# Nanobody variants against a Synergistales zinc finger DksA/TraR C4-type domain-containing protein

Target sequence: MVDRVKELEALLQKEQKRIKNLLESLEAEGLEPQGPDHSDHPAEWASGLSQREYNEGEKVSLRHILAEIAHAMDKIQRHPEKVFKCEKCGKDIKDARVKAKPWARYCLTCRSRYEKSFLKRK

Starting nanobody, numbered sequentially along the chain: QVQLAESGGGLVQAGGSLRLSCAASGRLDDFLAMGWFRQAPGKERDFVAGINLPGGTTYYADSVKGRFTITRDNYKNTLYLQMDSLKPEDTAVYYCKGLRLIAGSNSLDRVWGQGTLVTVSS

In silico complex, binder last:
Amino acid sequence: MVDRVKELEALLQKEQKRIKNLLESLEAEGLEPQGPDHSDHPAEWASGLSQREYNEGEKVSLRHILAEIAHAMDKIQRHPEKVFKCEKCGKDIKDARVKAKPWARYCLTCRSRYEKSFLKRK
Amino acid sequence: QVQLAESGGGLVQAGGSLRLSCAASGRLDDFLAMGWFRQAPGKERDFVAGINLPGGTTYYADSVKGRFTITRDNYKNTLYLQMDSLKPEDTAVYYCKGLRLIAGSNSLDRVWGQGTLVTVSS
């Protein structure tokens, strides 16, 4: 138990650093189009804005993972007995999922039910 | 390494519906973002819809808002595009794109599918 929790904490710290570095790289690049007149023509803004919002969503995805890591680290501090448990159903999160995503809050089954369209598939 | 395969394209009458699938050869949980793009004959590839996979935020081009819905199935590792109220101007080859976070990597991986043709007849 304690050794597994220490291993989880170390993995979370490693992943946090890696993801922070990736996010900093994306922010430094700006994700700006390199085209010189990209922003000068309002008529192009309507169609291009949706793609720019999507591209900014890549940074949002990394920030979301950082927030999930922070949650997992807080969980280690406050509820170490629950760190390998799904927050929805209470069942163990499979070891392969924990190793691949140490910040995972839900087992794969509950994660899938969280997707609205998937919950309606019979 | 990871491959995306689109399917579900075909011929449909205006006003009809079609669902595209994008099957990943790896886990969807490894993706930060996924999306659909399309290319009409003689035109540039345009953004259609995208999803921030960790947070579930969706993005849509203005031309498809209210008509198209992007969803995912983590069990089947498949991204979907439900296309309703189809118009002849929706005729295009539709491509699936993914942005992956590879464990241990200091870079992001961008993956494209091969495309599936959608033809909307008047």
């Amino acid at each position: 138990m304690v050794d597994r929790v220490k291993e989880l904490e170390a993995l979370l710290q490693k992943e946090q650093k890696r993801i922070k570095n990736l996010l900093e790289s994306l922010e430094a690049e700006g994700l700006e189009p390199q085209g010189p007149d990209h922003s000068d023509h309002p008529a192009e803004w309507a169609s291009g804005l949706s793609q720019r919002e999507y591209n900014e969503g890549e940074k949002v995805s990394l920030r979301h993972i950082l927030a999930e890591i922070a949650h997992a680290m807080d969980k280690i501090q406050r509820h170490p007995e629950k760190v390998f448990k799904c927050e929805k159903c209470g069942k163990d999160i499979k070891d392969a999922r924990v190793k691949a995503k140490p910040w995972a809050r839900y087992c794969l089954t509950c994660r899938s039910r969280y997707e609205k369209s998937f919950l309606k598939r019979k | 390494q990871v491959q995306l395969a689109e399917s579900g394209g075909g011929l449909v009458q205006a006003g009809g519906s079609l669902r595209l699938s994008c099957a990943a050869s790896g886990r969807l949980d490894d993706f930060l973002a996924m999306g659909w793009f399309r290319q009409a004959p003689g035109k540039e590839r345009d953004f259609v819809a995208g999803i921030n996979l960790p947070g579930g935020t969706t993005y849509y081009a203005d031309s498809v808002k209210g008509r198209f819905t992007i969803t995912r199935d983590n069990y089947k590792n498949t991204l979907y595009l439900q296309m309703d109220s189809l118009k002849p101007e929706d005729t295009a080859v539709y491509y699936c794109k993914g942005l992956r976070l590879i464990a241990g990597s200091n870079s992001l991986d961008r993956v494209w599918g091969q495309g599936t043709l959608v033809t909307v007849s008047s």

All structures and effects on binding were computed predictions, not measurements.

## 1. L101Y+S107L

In the binder's CDR3, L101 packed against target R18 and I19, while S107 grazed target L22. The modeled complex suggested that L101Y+S107L loosened binding relative to the starting design, which remained the incumbent. No reliable pose emerged, leaving the cause unresolved.

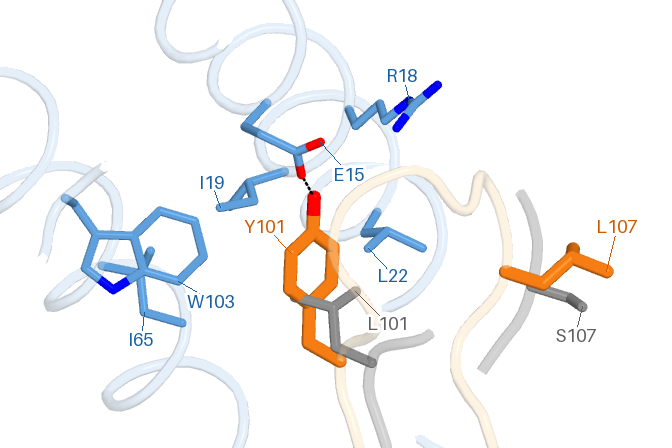
L101Y+S107L near target R18, I19 and L22, with old side chains gray, new ones orange and target residues blue. Each close-up shows one of several predicted models, with close polar atoms joined by dashes; some don't hold up in repeat predictions, and the text doesn't count them.

## 2. L99S+N106D

In CDR3, L99 lay against target E58, and N106 brushed target L22. The predicted affinity conferred by L99S+N106D far exceeded the incumbent's, and both edits were carried forward. S99 hydrogen-bonded to target Y54 and E58, and the binder's A33 gained a backbone hydrogen bond to Y54. D106 only skimmed target R18 and L22. A small hydroxyl probably suited this polar site better than leucine, although neither edit was tested alone.

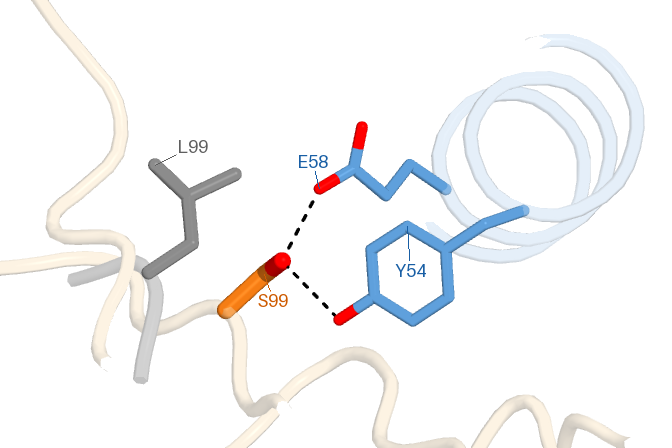
L99S with target Y54 and E58.

## 3. A33M+S99M

A33 (CDR1) and S99 both hydrogen-bonded to target Y54 and packed against target E58. The A33M+S99M variant was predicted to engage the target less strongly than the incumbent and was discarded. Both methionines made packing contacts, but the hydrogen bonds at both positions disappeared. Extra nonpolar bulk apparently could not replace them.

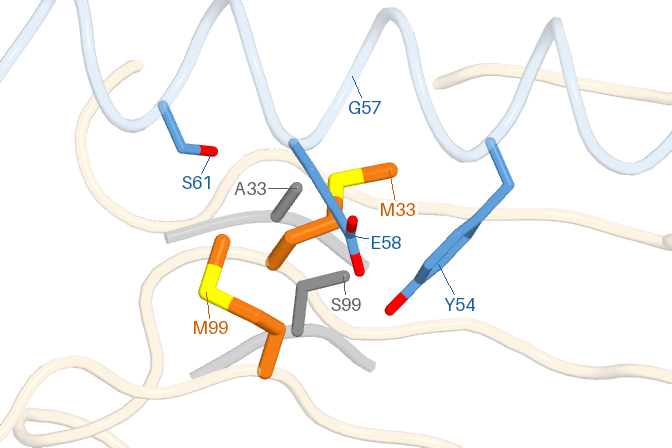
A33M+S99M with target Y54, G57, E58 and S61.

## 4. L53F+G55L

In CDR2, L53 and G55 lightly touched target S61 and H64, respectively. Computationally, L53F+G55L left the complex about as stable as before, so the incumbent stood. L55 packed against H64, while F53 made only glancing contacts. The binder's D29 lost salt bridges to target R97 and R111, perhaps offsetting the added packing.

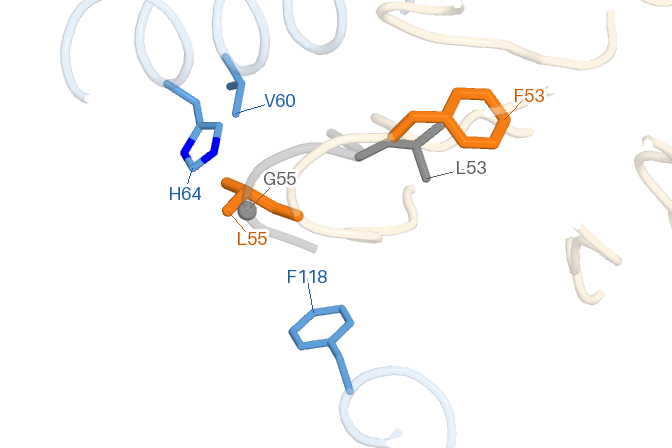
L53F+G55L with target V60, H64 and F118.

## 5. N52R+S99F

N52 (CDR2) grazed target G57, V60 and S61, while S99 hydrogen-bonded to target Y54 and E58. Modeling suggested that N52R+S99F greatly loosened binding versus the incumbent, and it was rejected. The variant could not be placed confidently. Phenylalanine lacks serine's hydroxyl, and either large side chain may have crowded the target helix.

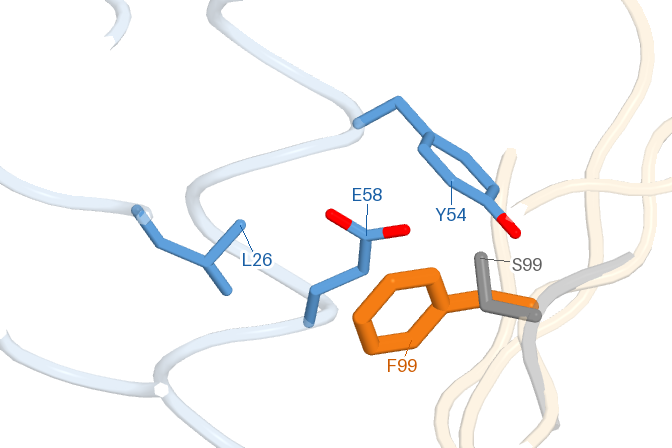
S99F laid onto the incumbent's pose, with target L26, Y54 and E58.

## 6. Y59R+S99R

Y59 (CDR2) rested on target G57, and S99 bonded to target Y54 and E58. The computed affinity of Y59R+S99R trailed far behind that of the incumbent, which was retained. R59 packed against target E53 and R99 formed a salt bridge with E58, but the pose shifted and the binder's A33 lost its bond to Y54. Complementary charge apparently did not compensate for the disturbed geometry.

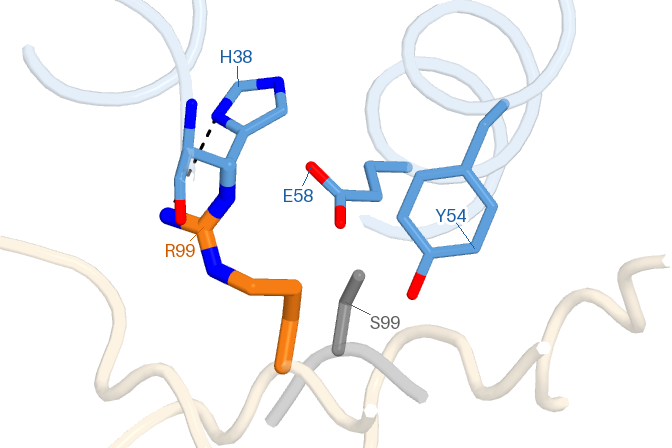
S99R with target H38, Y54 and E58.

## 7. Y59N+L108D

Y59 contacted target G57, while L108 (CDR3) packed against target L22, L26 and E58. The Y59N+L108D variant was predicted to engage the target about as strongly as the incumbent and was not adopted. N59 hydrogen-bonded to the backbone of target E53, whereas D108 made no persistent contact. Either the leucine's packing was dispensable or gains elsewhere balanced its loss.

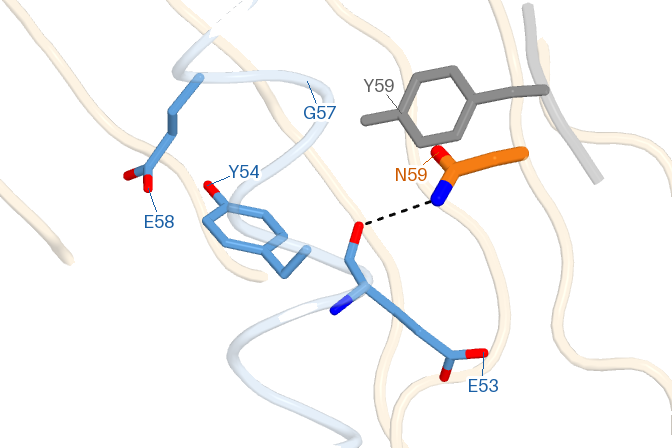
Y59N with target E53, Y54, G57 and E58.

## 8. L101D+S105K

In CDR3, L101 packed against target L62, and the S105 backbone hydrogen-bonded to target R18. L101D+S105K left the predicted stability of the complex essentially unchanged, and the incumbent stayed. K105 kept the backbone bond. D101 formed a salt bridge with R18 but also approached target E15, so attraction and repulsion may have canceled.

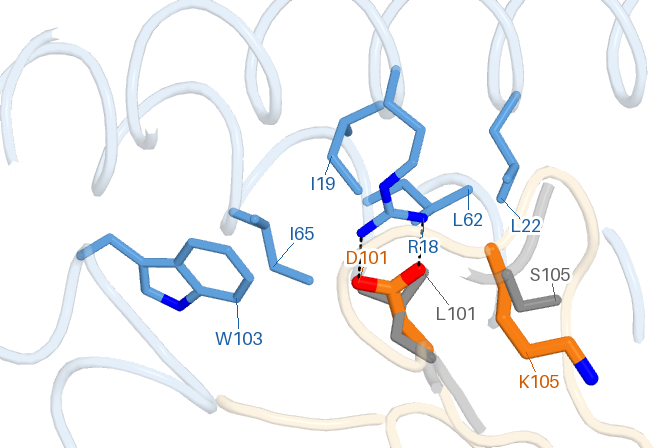
L101D+S105K with target R18, I19, L22, L62 and W103.

## 9. A103L+S105E

A103 (CDR3) only brushed target R18, to which the S105 backbone was bonded. The modeled complex suggested that A103L+S105E tightened binding, and this variant became the incumbent. L103 packed against target E15, A100, P102 and W103, and the binder's G104 gained a backbone hydrogen bond to E15. E105 retained only slight contact with R18, so leucine's reach into this largely nonpolar patch was the likelier source of the gain.

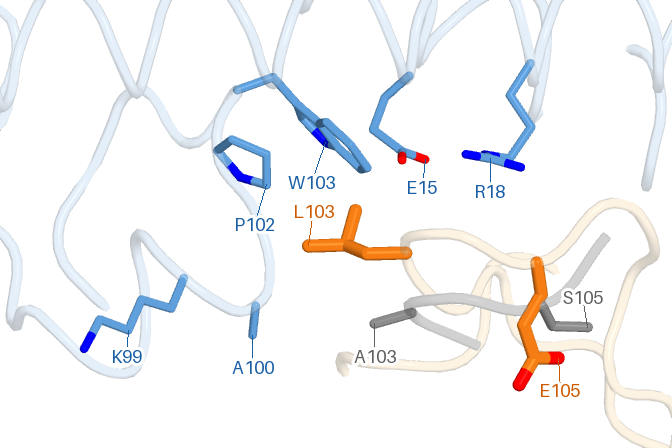
A103L+S105E with target E15, R18, A100, P102 and W103.

## 10. N52T+D106W

In the new incumbent, N52 hydrogen-bonded to the backbone of target G57, and D106 formed a salt bridge with target R18. The affinity predicted for N52T+D106W fell far below the incumbent's, and the pair was dropped. T52 packed against target Y54 and G57, and W106 against R18. Trading two polar interactions for packing plausibly explained the loss.

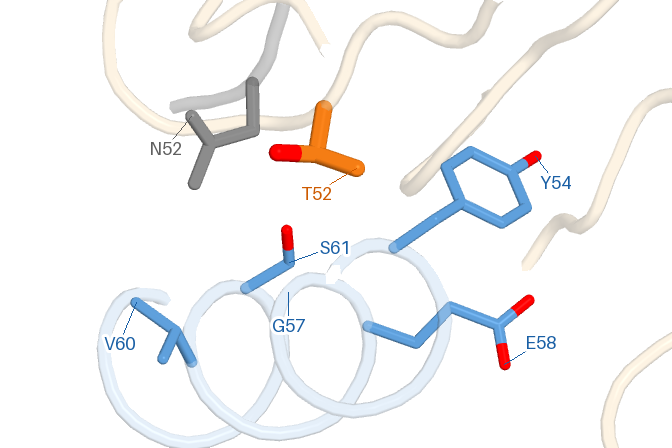
N52T with target Y54, G57, V60 and S61.

## 11. A33I+L53W

A33 packed against target Y54 and E58, with a backbone bond to Y54, and the L53 backbone bonded to target S61. The A33I+L53W variant engaged the modeled target about as strongly as the incumbent, which was kept. Both backbone bonds survived, I33 reached target G57, and W53 packed against and hydrogen-bonded to target E115. The binder's N52 lost its bond to G57, possibly offsetting these additions.

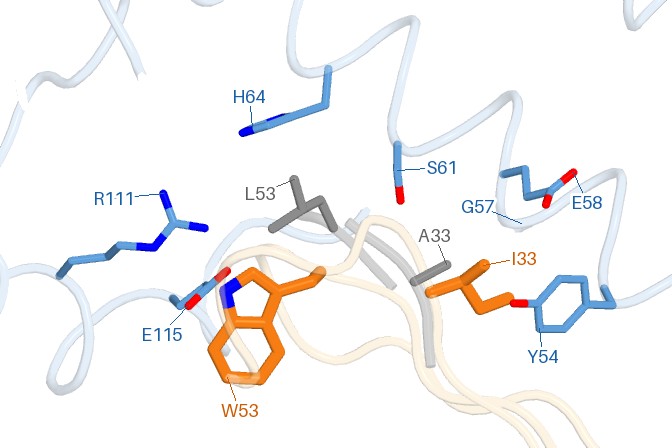
A33I+L53W with target Y54, G57, E58, S61 and E115.

## 12. L53W+L103A

L53 bonded to target S61, and L103 sat against target E15, A100, P102 and W103. L53W+L103A was predicted to destabilize the complex, so the incumbent was kept. W53 again reached target E115, but A103 lost the leucine's packing, and the binder's G104 lost its bond to E15. Because L53W had been tolerated in variant 11, shortening residue 103 was the more probable cause.

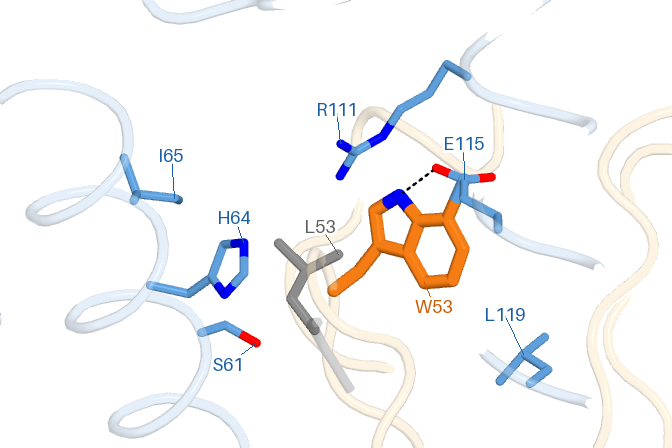
L53W with target S61, H64, R111 and E115.

## 13. M34F+G104W

M34 (CDR1) grazed target Y54, while the G104 backbone (CDR3) hydrogen-bonded to target E15 and R18. Modeling suggested that M34F+G104W loosened binding versus the incumbent, and it was set aside. F34 added no contact. W104 packed against target K14 but lost both bonds, and the binder's D106 lost its salt bridge. Glycine may have allowed a close backbone approach that tryptophan prevented.

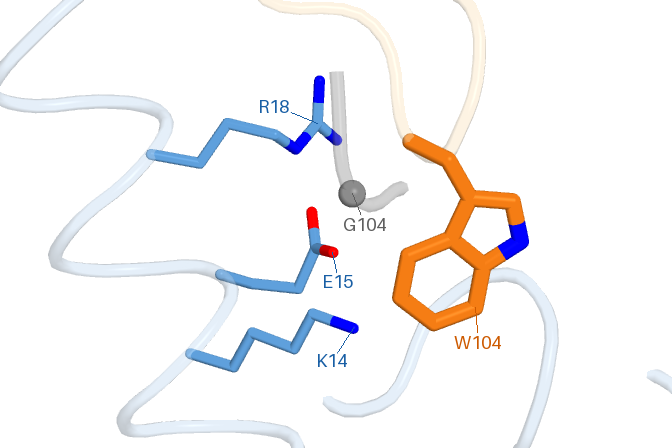
G104W with target K14, E15 and R18.

## 14. L103V+D106T

L103 occupied the patch around target P102 and W103, and D106 paired with target R18. The computed affinity of L103V+D106T trailed the incumbent's, and neither edit was kept. V103 merely skimmed target E15, R18 and A100, and T106 grazed target L22. Valine was probably too short for the patch, while neutral threonine could not form a salt bridge.

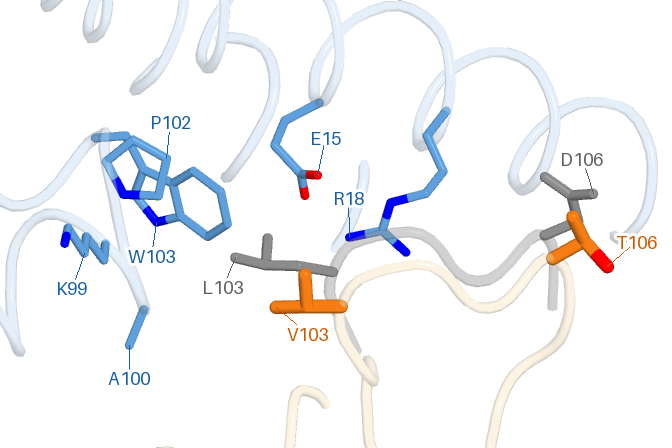
L103V+D106T with target E15, R18, A100, P102 and W103.

## 15. S99K+D106Y

S99 hydrogen-bonded to target Y54 and E58, and D106 paired with target R18. The S99K+D106Y variant was predicted to engage the target far less strongly than the incumbent and was rejected. K99 formed a salt bridge with E58, but the pose shifted, and Y106 only brushed R18. As with arginine at 99, charge pairing seemed a poor substitute for serine's short hydrogen bonds.

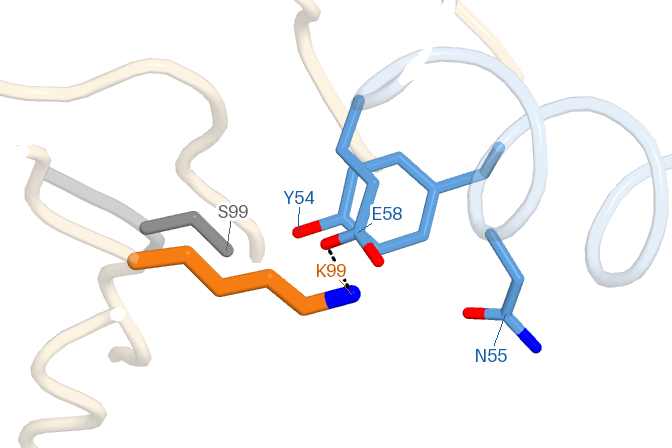
S99K with target Y54, N55 and E58.

## 16. S99G+L101D

S99 bonded to target Y54 and E58, while L101 now packed against target I19, L62, I65 and W103. S99G+L101D was computed to destabilize the complex greatly, and the incumbent stood. No dependable pose was obtained. The earlier tolerance of L101D pointed toward the missing serine hydroxyl, although aspartate might have been costlier in this more extensive hydrophobic contact.

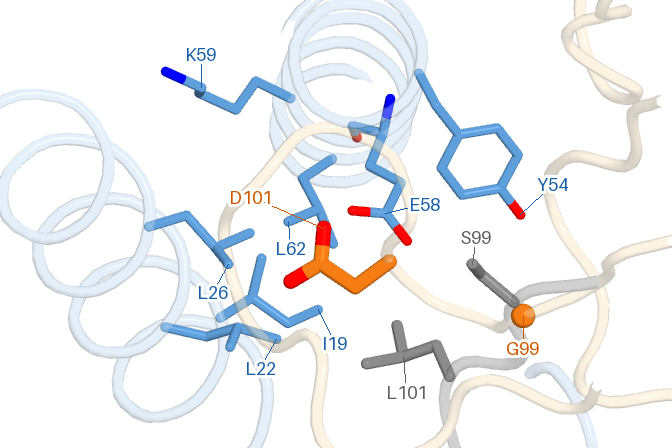
S99G+L101D laid onto the incumbent's pose, with target I19, Y54, E58 and L62.

## 17. S99I+G104Y

S99 hydrogen-bonded to target Y54 and E58, and G104 to target E15 and R18. Modeling suggested that S99I+G104Y loosened binding sharply versus the incumbent, and it was discarded. The pose was uncertain, but added bulk could have disrupted either set of bonds.

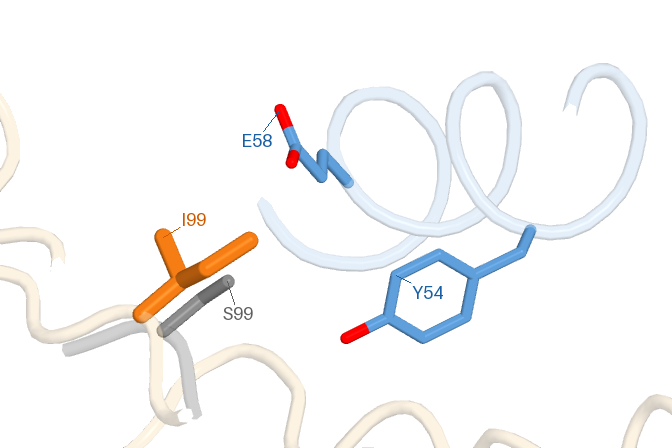
S99I with target Y54 and E58.

## 18. S99A+G104L

S99 and G104 again began with their bonds to target Y54/E58 and E15/R18, respectively. The predicted affinity of S99A+G104L fell far short of that of the incumbent, which was retained. No confident placement resulted. Alanine removed the hydroxyl without adding bulk, hinting that smallness alone was insufficient at 99, but G104L could also have been responsible.

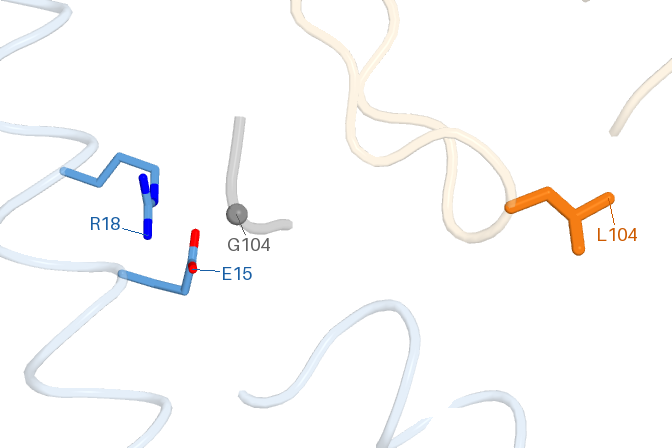
G104L laid onto the incumbent's pose, with target E15 and R18.

## Final design and target preferences

The best design was variant 9, carrying L99S+A103L+S105E+N106D. It was predicted to bind far better than the starting nanobody, with moderate confidence in the interface.

Final sequence: QVQLAESGGGLVQAGGSLRLSCAASGRLDDFLAMGWFRQAPGKERDFVAGINLPGGTTYYADSVKGRFTITRDNYKNTLYLQMDSLKPEDTAVYYCKGSRLILGEDSLDRVWGQGTLVTVSS

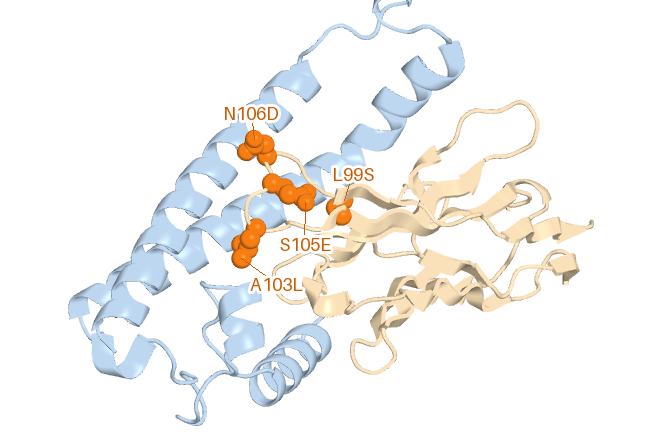
The final complex, with the target pale blue, the binder pale orange and side chains differing from the start as orange spheres.

Because edits came in pairs, preferences at single positions remained inferences. The predictions favored a small hydroxyl at binder position 99, bonded to target Y54 and E58; every variant replacing this serine fared worse. Along the same target helix, the binder's L32, A33, F37 and F47 supplied packing, and N52 bonded to the backbone of target G57.

At the second site, the predictions favored leucine at binder position 103 against target A100, P102 and W103, glycine at 104 for backbone bonds to target E15 and R18, and aspartate at 106 opposite R18. Extra CDR2 bulk at 53 and 55 brought no net gain. The models disfavored long, charged or nonpolar side chains at 99, shorter ones at 103, bulky ones at 104, and loss of the negative charge at 106.